The target is an SMI1/KNR4 family protein from Lachnospiraceae, possibly a single domain of it. The site is a mixed surface of strands, loops and helices, with aromatic side chains set among charged ones.

Target sequence: MLISKYVEDSTFEKISELEKKYDIVLCHDYKDFLMKYNGGETPKTNLSRGKVKTDIRRFYGFTEENQYSDLRFVLDGGLGEELISKFRLPIATNSFGDYFVIRVSEEKNGEISFIYHDNPQNEIIIAPNFKEFVSICKSEKIGHIRSIEERKKCLIEAGKGDKITQIKIDNWQKEIDKYAGMHQEEVIID

Starting minibinder, 64 residues: MRERLKERAERLEERGLVDNADAVADGLAQRVARYLGIDDPDDLAEVPEDELSAAADRIIDLYF

Backbone model:
Amino acid sequence: MLISKYVEDSTFEKISELEKKYDIVLCHDYKDFLMKYNGGETPKTNLSRGKVKTDIRRFYGFTEENQYSDLRFVLDGGLGEELISKFRLPIATNSFGDYFVIRVSEEKNGEISFIYHDNPQNEIIIAPNFKEFVSICKSEKIGHIRSIEERKKCLIEAGKGDKITQIKIDNWQKEIDKYAGMHQEEVIID
Amino acid sequence: MRERLKERAERLEERGLVDNADAVADGLAQRVARYLGIDDPDDLAEVPEDELSAAADRIIDLYF
Repeated sequence: MLISKYVEDSTFEKISELEKKYDIVLCHDYKDFLMKYNGGETPKTNLSRGKVKTDIRRFYGFTEENQYSDLRFVLDGGLGEELISKFRLPIATNSFGDYFVIRVSEEKNGEISFIYHDNPQNEIIIAPNFKEFVSICKSEKIGHIRSIEERKKCLIEAGKGDKITQIKIDNWQKEIDKYAGMHQEEVIID
Repeated sequence: MRERLKERAERLEERGLVDNADAVADGLAQRVARYLGIDDPDDLAEVPEDELSAAADRIIDLYF
């Protein structure tokens, strides 16, 4: 699995605060991941295990740059708050807002499951621990990010030049900006 | 059938909303099937095209 990690210099303290706040103990392999990477964006990453076939958009971390990447924000209401009350810590999400969760109860501590946000009663076991979960995630390198002009040229050559709207240009710019700062590295769990 | 959802996922990727069109197509198929009351996404192949397209449009509007 490749990740573009979040930058944080107080991750150890924030892990300790999380564990104290919810009266939980994170397993070693997930805690090691948080210490090394603090979550991150996982572009071009997917998982296939049994009937679960999905992309993985990001792993949550302790970051204030984007509230949708911040583990504390995910736990501060909605389904995330409900999940942690049942000793399921959200660790990652896909493009549909579903959750991968890690069990933080004494029983099956570290087990990974998948939860559809619109059917949270159907918990699907994915992996027995975080290290195995990471091993089944497959990533591709981002490669060349096409410029606005390259994207326009592609649509014009396809006879779709009239489909180029300011909204489409703005969305392309958001994508370009998002990937310009990403540096993929291999996730290594000790 | 998954190929038609793949084209929709590719358009989402072209718009910068997703970055893994193949995996998102699988996710769309699962949700379209559930919306239509179909247990197995592979059975979407039997759904009329107009009904499939309307369901896919609704699911895409919900998430994107």

All structures and outcomes here are computational: each verdict comes from rating a predicted interface, not from an assay.

At the start, binder helix 2 lies along the target's Lys53, Thr54 and Asp55. Binder Val24, Leu28, Arg31, Tyr63 and Phe64 gather around target Phe96, while binder Arg31 and Arg34 form salt bridges with target Asp98 and Asp118, respectively. Each design is built from, and compared with, the best one so far, called the baseline.

## Design 1: positions 20, 34 and 63

N20W/R34T/Y63K is a much poorer predicted binder than the start. In the baseline, binder Tyr63 in helix 4 rests against target Phe96 and hydrogen-bonds to His117, Arg34 pairs with target Asp118, and the binder's loop residue Asn20 only grazes the surface. The mutations remove a ring and a salt-bridging side chain while adding bulk to the loop. The variant cannot be placed reliably on the target, so which change matters most is unknown.

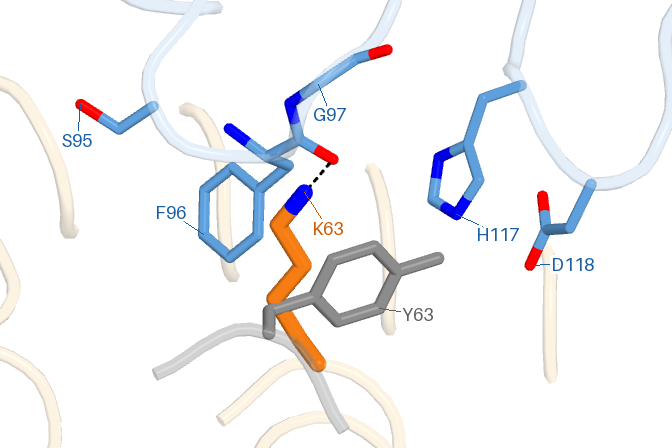
Y63K near target Phe96, His117 and Asp118, with the old side chain in gray, the new one in orange and target residues in blue. In every panel, a dashed line is a polar contact in that particular model; a bond that most other predictions lack is treated as absent in the text.

## Design 2: positions 23, 26 and 31

A23I/D26S/R31T is predicted to diminish binding sharply. All three sit in helix 2, and no dependable complex emerges. Binder Ala23 fits against target Thr54 and Asp55, where isoleucine may be too bulky, and Asp26 touches target Lys53. Threonine at 31 has neither the reach nor the charge that lets arginine lie on target Phe96 and Tyr116 while pairing with Asp98.

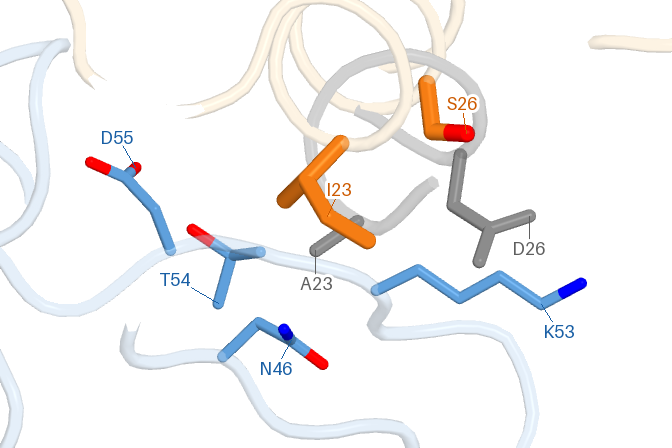
A23I and D26S beside target Asn46, Lys53, Thr54 and Asp55.

## Design 3: positions 14, 15 and 27

E14F/R15E/G27Q is predicted to boost binding greatly and becomes the baseline. The old Glu14 and Arg15 in binder helix 1 hardly reach the target. Phe14 now nestles against target Cys154, Leu155 and Trp172, with a backbone hydrogen bond to that tryptophan, and Glu15 forms a salt bridge with target Lys168. In helix 2, Gln27 fills space that glycine left empty, touching target Thr54 and Phe96 and hydrogen-bonding to the Lys53 backbone.

Elsewhere, binder Asp26 gains a salt bridge to target Lys53, though Gln30 loses its hydrogen bonds to target Lys51 and Tyr116. Covering a hydrophobic patch, matching a charge and filling a gap could all help, and their contributions cannot be separated here.

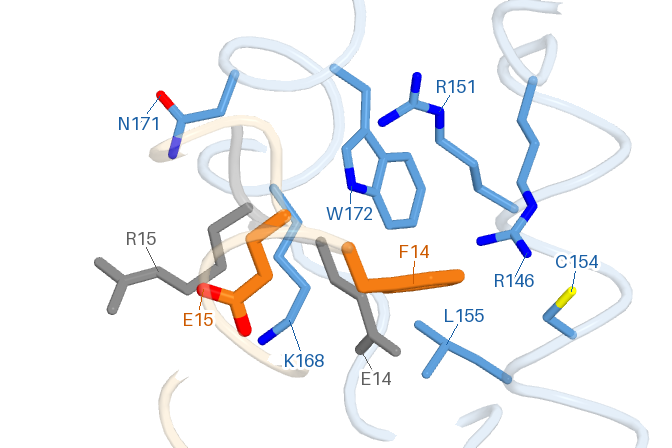
E14F and R15E with target Cys154, Leu155, Lys168 and Trp172.

## Design 4: positions 13, 14 and 63

With E13A/F14S/Y63M, predicted binding falls far below the new baseline. Binder Glu13 only brushes target Glu175, so the lost rings are the likelier cause, although the variant has no reliable pose to check. Serine is too small and polar to cover target Leu155 and Trp172, and methionine lacks the tyrosine's ring and hydroxyl beside target His117.

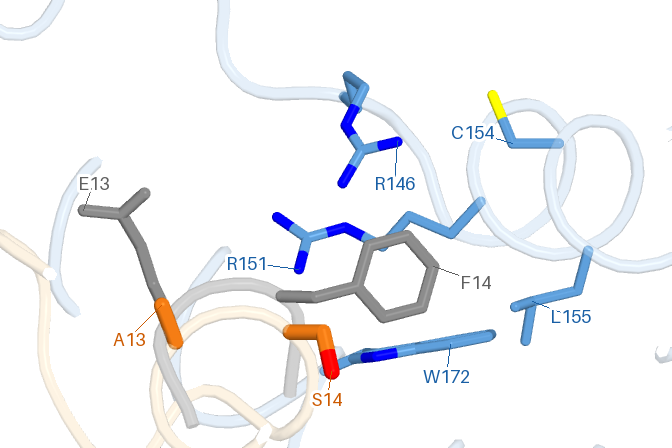
F14S and E13A, shown with target Arg151, Cys154, Leu155 and Trp172.

## Design 5: positions 14 and 34

F14W/R34N makes a far poorer predicted binder. Trp14 touches target Arg146 and Cys154 but loses the phenylalanine's contacts with Leu155 and Trp172, which suggests that the larger ring fits this patch badly. Asn34, meanwhile, gives up the salt bridge to target Asp118 and finds no lasting partner. Either loss could explain the drop.

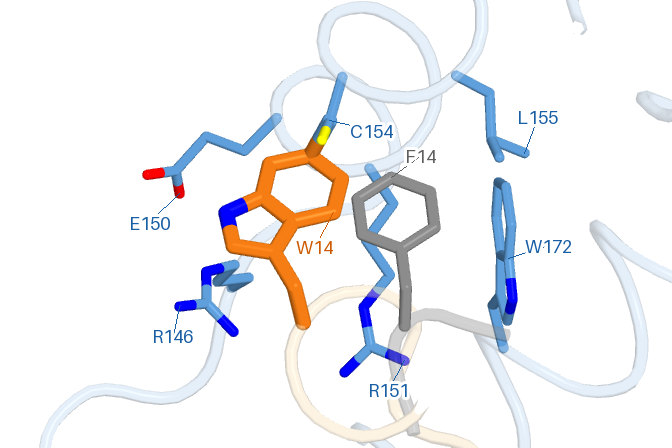
F14W among target Arg146, Cys154, Leu155 and Trp172.

## Design 6: positions 15, 24 and 28

E15N/V24F/L28Y is predicted to diminish binding substantially. Asparagine at 15 removes the charge that pairs with target Lys168. Binder Val24 and Leu28 already touch target Phe96, so aromatic rings in their place may overcrowd it. That remains an inference, since the variant's placement is uncertain.

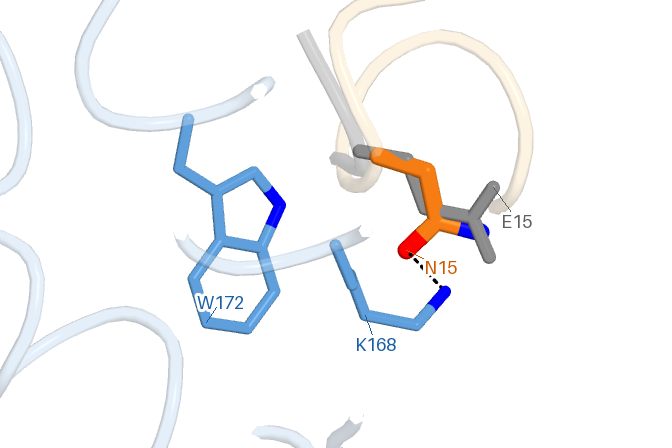
E15N next to target Lys168 and Trp172.

## Design 7: positions 26 and 30

D26N/Q30I is a better predicted binder, and both helix 2 mutations are carried forward. Asn26 stays against target Lys53, exchanging the salt bridge for a hydrogen bond to its backbone. Binder Gln30 only skims target Lys51 and Tyr116 in the baseline, whereas Ile30 sits against the tyrosine. A nonpolar side chain suits that aromatic neighbor, though either mutation may be responsible for the gain.

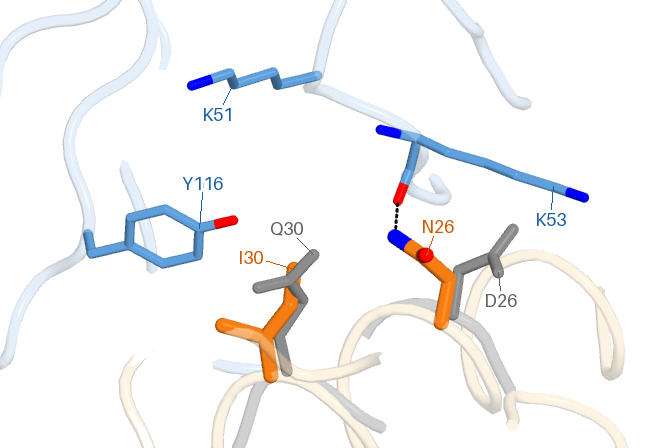
D26N and Q30I with target Lys51, Lys53 and Tyr116.

## Design 8: positions 14, 18 and 27

For F14E/V18I/Q27E, the prediction is much weaker binding. Glu14 loses the phenylalanine's hold on the target patch around Leu155 and Trp172, as one might expect of a charge facing hydrophobic residues. Glu27 still touches target Phe96, but no longer meets Thr54 or bonds to the Lys53 backbone. Binder loop position 18 makes little or no contact in either form. Binder Glu15, Asn20 and Leu28 also lose packing, so the disturbance spreads beyond the mutations.

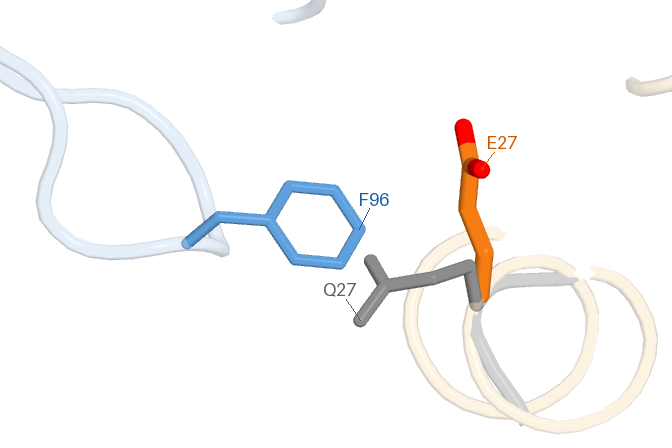
Q27E beside target Phe96, with the old binder laid onto the new pose.

## Design 9: positions 24, 27 and 31

V24I/Q27R/R31Q comes out as a much poorer predicted binder. It sits differently on the target, with Ile24 no longer touching target Phe96. Binder Arg27 and Gln31 still reach that ring, but the hydrogen bond to the target's Lys53 backbone and the salt bridge to its Asp98 are gone. Those polar contacts may help align helix 2, although the shifted pose makes individual effects hard to read.

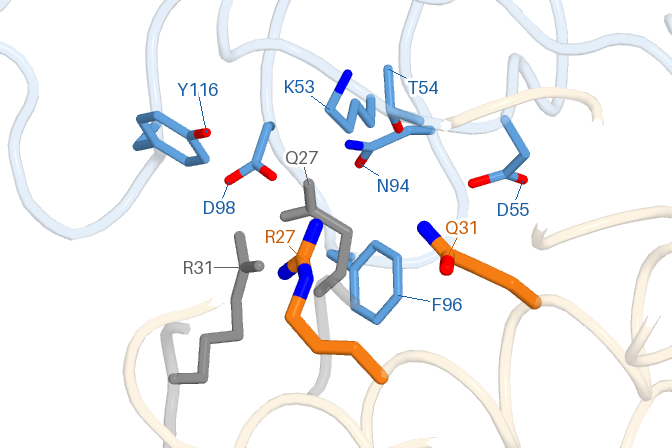
Q27R and R31Q near target Lys53, Thr54, Phe96 and Asp98.

## Design 10: positions 28, 31 and 63

L28R/R31A/Y63Q is predicted to diminish binding severely. All three original side chains lie against target Phe96. Making one charged, one tiny and one a polar amide probably dismantles much of the enclosure around that ring, and alanine cannot pair with target Asp98. There is no trustworthy pose to confirm this.

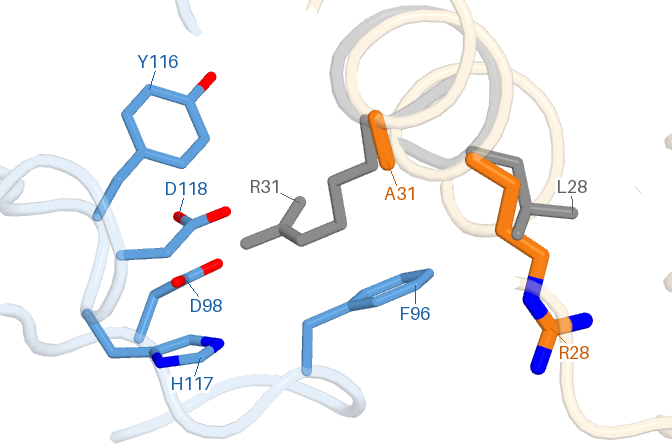
R31A and L28R around target Phe96, Asp98 and Tyr116, with the variant laid onto the earlier design's pose.

## Design 11: positions 14, 15 and 34

Predicted binding drops steeply with F14L/E15P/R34H. The complex is too uncertain to inspect, but each mutation has a plausible cost. Leucine offers less surface than phenylalanine to the patch around target Trp172. Proline removes the charge facing target Lys168 and may distort helix 1. Histidine, shorter than arginine and mostly neutral, is a weak partner for target Asp118.

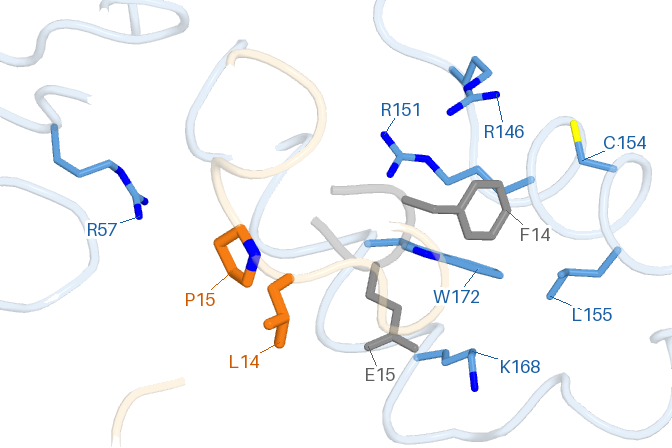
F14L and E15P near target Leu155, Lys168 and Trp172, with the variant superimposed on the earlier design's pose.

## Design 12: positions 26 and 28

N26E/L28W is a far poorer predicted binder. Glutamate might seem a natural match for target Lys53, but it replaces an asparagine that bonds to that residue's backbone. Tryptophan may be too large for the place where Leu28 meets target Phe96. Without a dependable pose, neither explanation can be singled out.

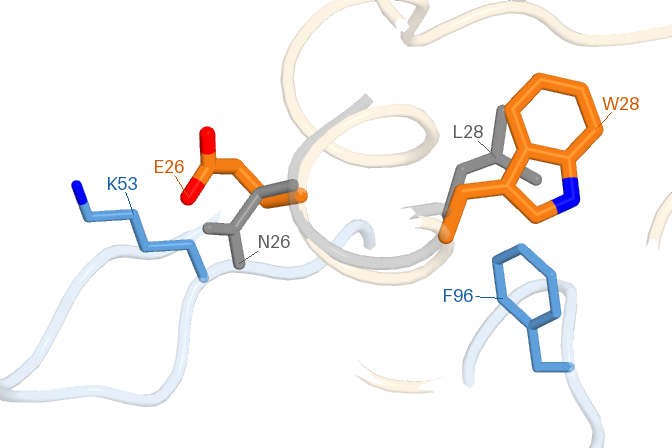
N26E and L28W with target Lys53 and Phe96.

## Design 13: positions 11, 31 and 35

R11E/R31K/Y35E is predicted to boost binding, and all three mutations enter the baseline. Lys31 keeps the arginine's contact with target Phe96 and its salt bridge to Asp98, and trades packing on Tyr116 for a salt bridge to Asp118. Position 11 in binder helix 1 and position 35 in helix 2 have no persistent target contact before or after, so contacts cannot explain any part they play.

Binder Val24 also picks up target Asp55, while Glu15 loses its salt bridge to target Lys168 and Asp19 its hydrogen bond to target Tyr179. The lysine linking both aspartates is an appealing explanation, but it is not tested alone.

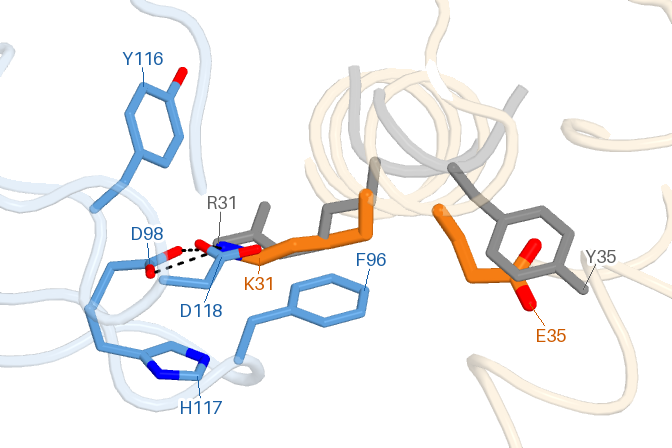
R31K and Y35E, shown with target Phe96, Asp98, Tyr116 and Asp118.

## Design 14: positions 14 and 23

F14M/A23L gives a much poorer predicted binder. Met14 touches target Cys154 and makes a backbone hydrogen bond to Arg146, but lets go of Arg151, Leu155 and Trp172. A flexible chain seems a poor substitute for the flat ring. Leu23 gains target Asn46 and Lys53 at the expense of Asp55. Binder Leu17, Asp19 and Asn20 all lose packing, and a new salt bridge from binder Glu11 to target Lys160 does not make up the difference.

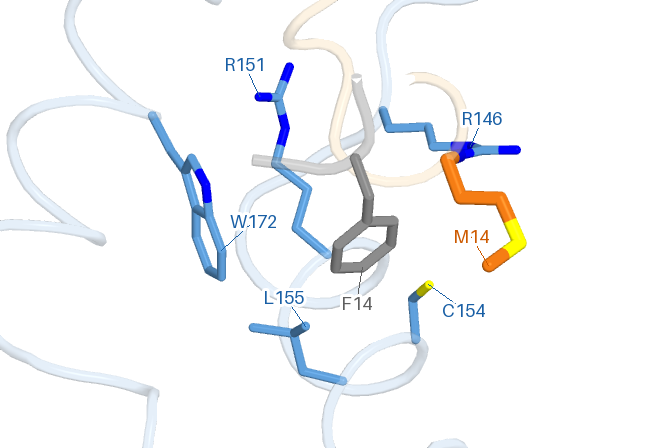
F14M among target Arg146, Arg151, Cys154, Leu155 and Trp172.

## Design 15: positions 19, 27 and 28

D19W/Q27V/L28M leaves predicted binding essentially unchanged, so the baseline stays. In the binder loop, Trp19 removes a negative charge near target Asp55 and reaches Ile142 and Tyr179, but loses the hydrogen bond to the Lys44 backbone. Val27 still touches target Thr54 and Phe96 without bonding to Lys53, and Met28 only grazes target Phe96. Binder Glu15 regains its salt bridge to target Lys168. The gains and losses may simply cancel.

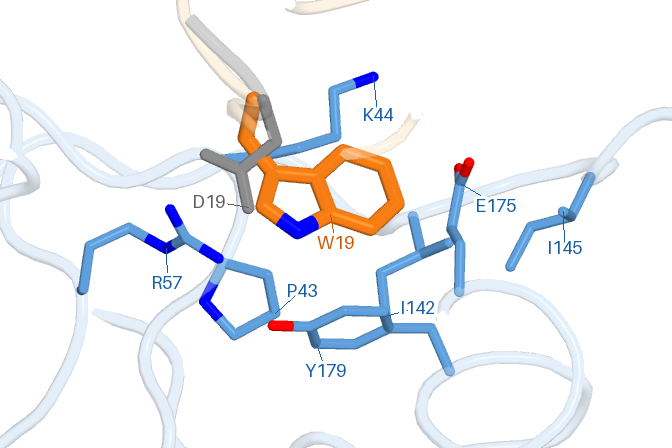
D19W near target Pro43, Lys44, Ile142 and Tyr179.

## Design 16: positions 17, 20 and 22

L17V/N20S/D22Q is predicted to diminish binding greatly. In the binder loop, the shorter Val17 no longer reaches target Asn171, while Ser20 hydrogen-bonds to target Asn46 where the asparagine packed against it. Position 22 in helix 2 loses only a faint touch on target Lys53. Binder Val24 and Leu28 also come away from target Asp55 and Phe96, respectively. These modest changes do not fully explain so large a drop.

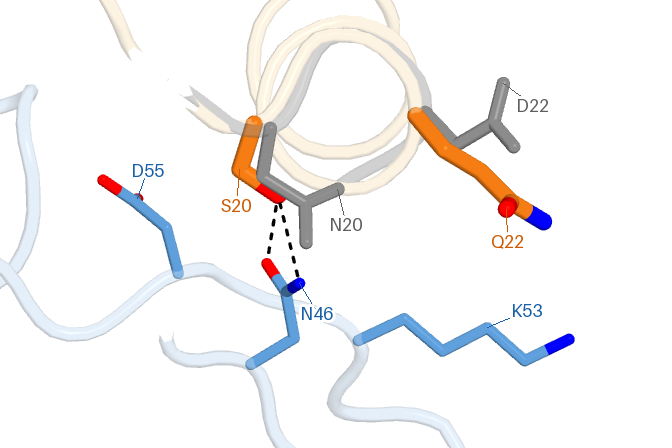
N20S and D22Q with target Asn46, Lys53 and Asp55.

## Design 17: positions 15, 34 and 64

E15L/R34F/F64H is a much poorer predicted binder. Hydrophobic residues replace the complementary charges facing target Lys168 and Asp118, and the binder's terminal Phe64, which rests on target Ser95 and Phe96, becomes a more polar ring. Each looks like a chemical mismatch, though the variant yields no convincing pose.

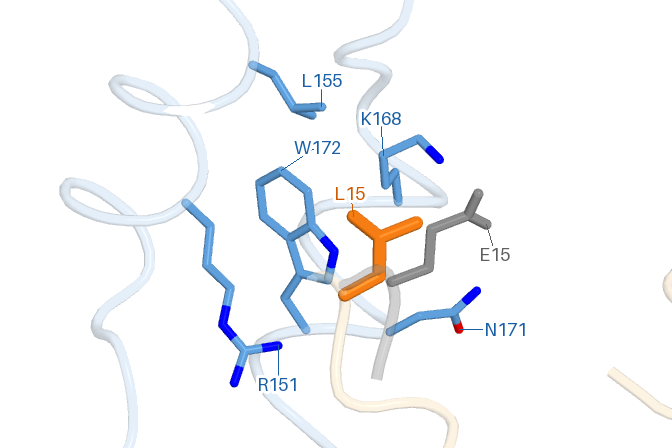
E15L beside target Lys168, Asn171 and Trp172.

## What this target wants

Design 13 is the best overall and a far better predicted binder than the start. It carries R11E/E14F/R15E/D26N/G27Q/Q30I/R31K/Y35E.

Final sequence: MRERLKERAEELEFEGLVDNADAVANQLAIKVARELGIDDPDDLAEVPEDELSAAADRIIDLYF

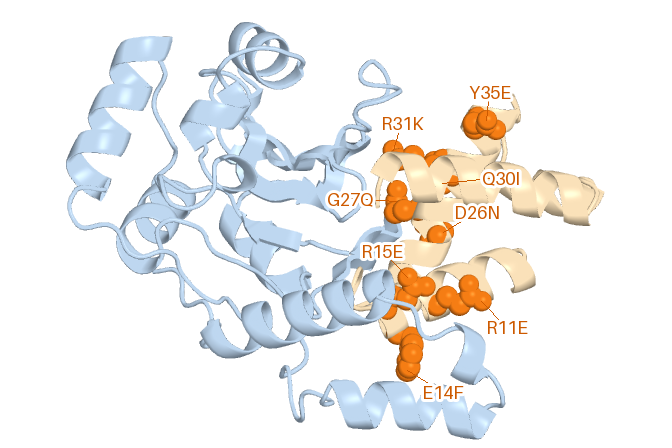
The whole final complex, with the target in pale blue, the binder in pale orange and side chains that differ from the start as orange spheres.

Every design changes several residues, so preferences at single positions are inferred. On the target's helical patch of Cys154, Leu155 and Trp172, the predictions favor phenylalanine at binder position 14. Designs that replace it with serine, glutamate, leucine, methionine or tryptophan all fare much worse. Beside it, they favor keeping Glu15 against target Lys168 and Leu17 against target Asn171.

Around target Phe96, the predictions favor moderate aliphatic side chains at binder positions 24 and 28 and aromatic ones at 63 and 64. Target Asp98 and Asp118 call for positive charges, supplied by binder Lys31 and Arg34. The rest of helix 2 does best with a small Ala23, with Asn26 and Gln27 bonding to the target's Lys53 backbone, and with Ile30 on target Tyr116. There is some latitude, since binder Trp19, Val27 and Met28 are tolerated together.

The predictions argue against bulky residues at binder position 23, aromatic rings at 24 or 28, charges at 27 or 28, loss of the positive charge at 31 or 34, and replacement of the binder's Phe14, Tyr63 or Phe64.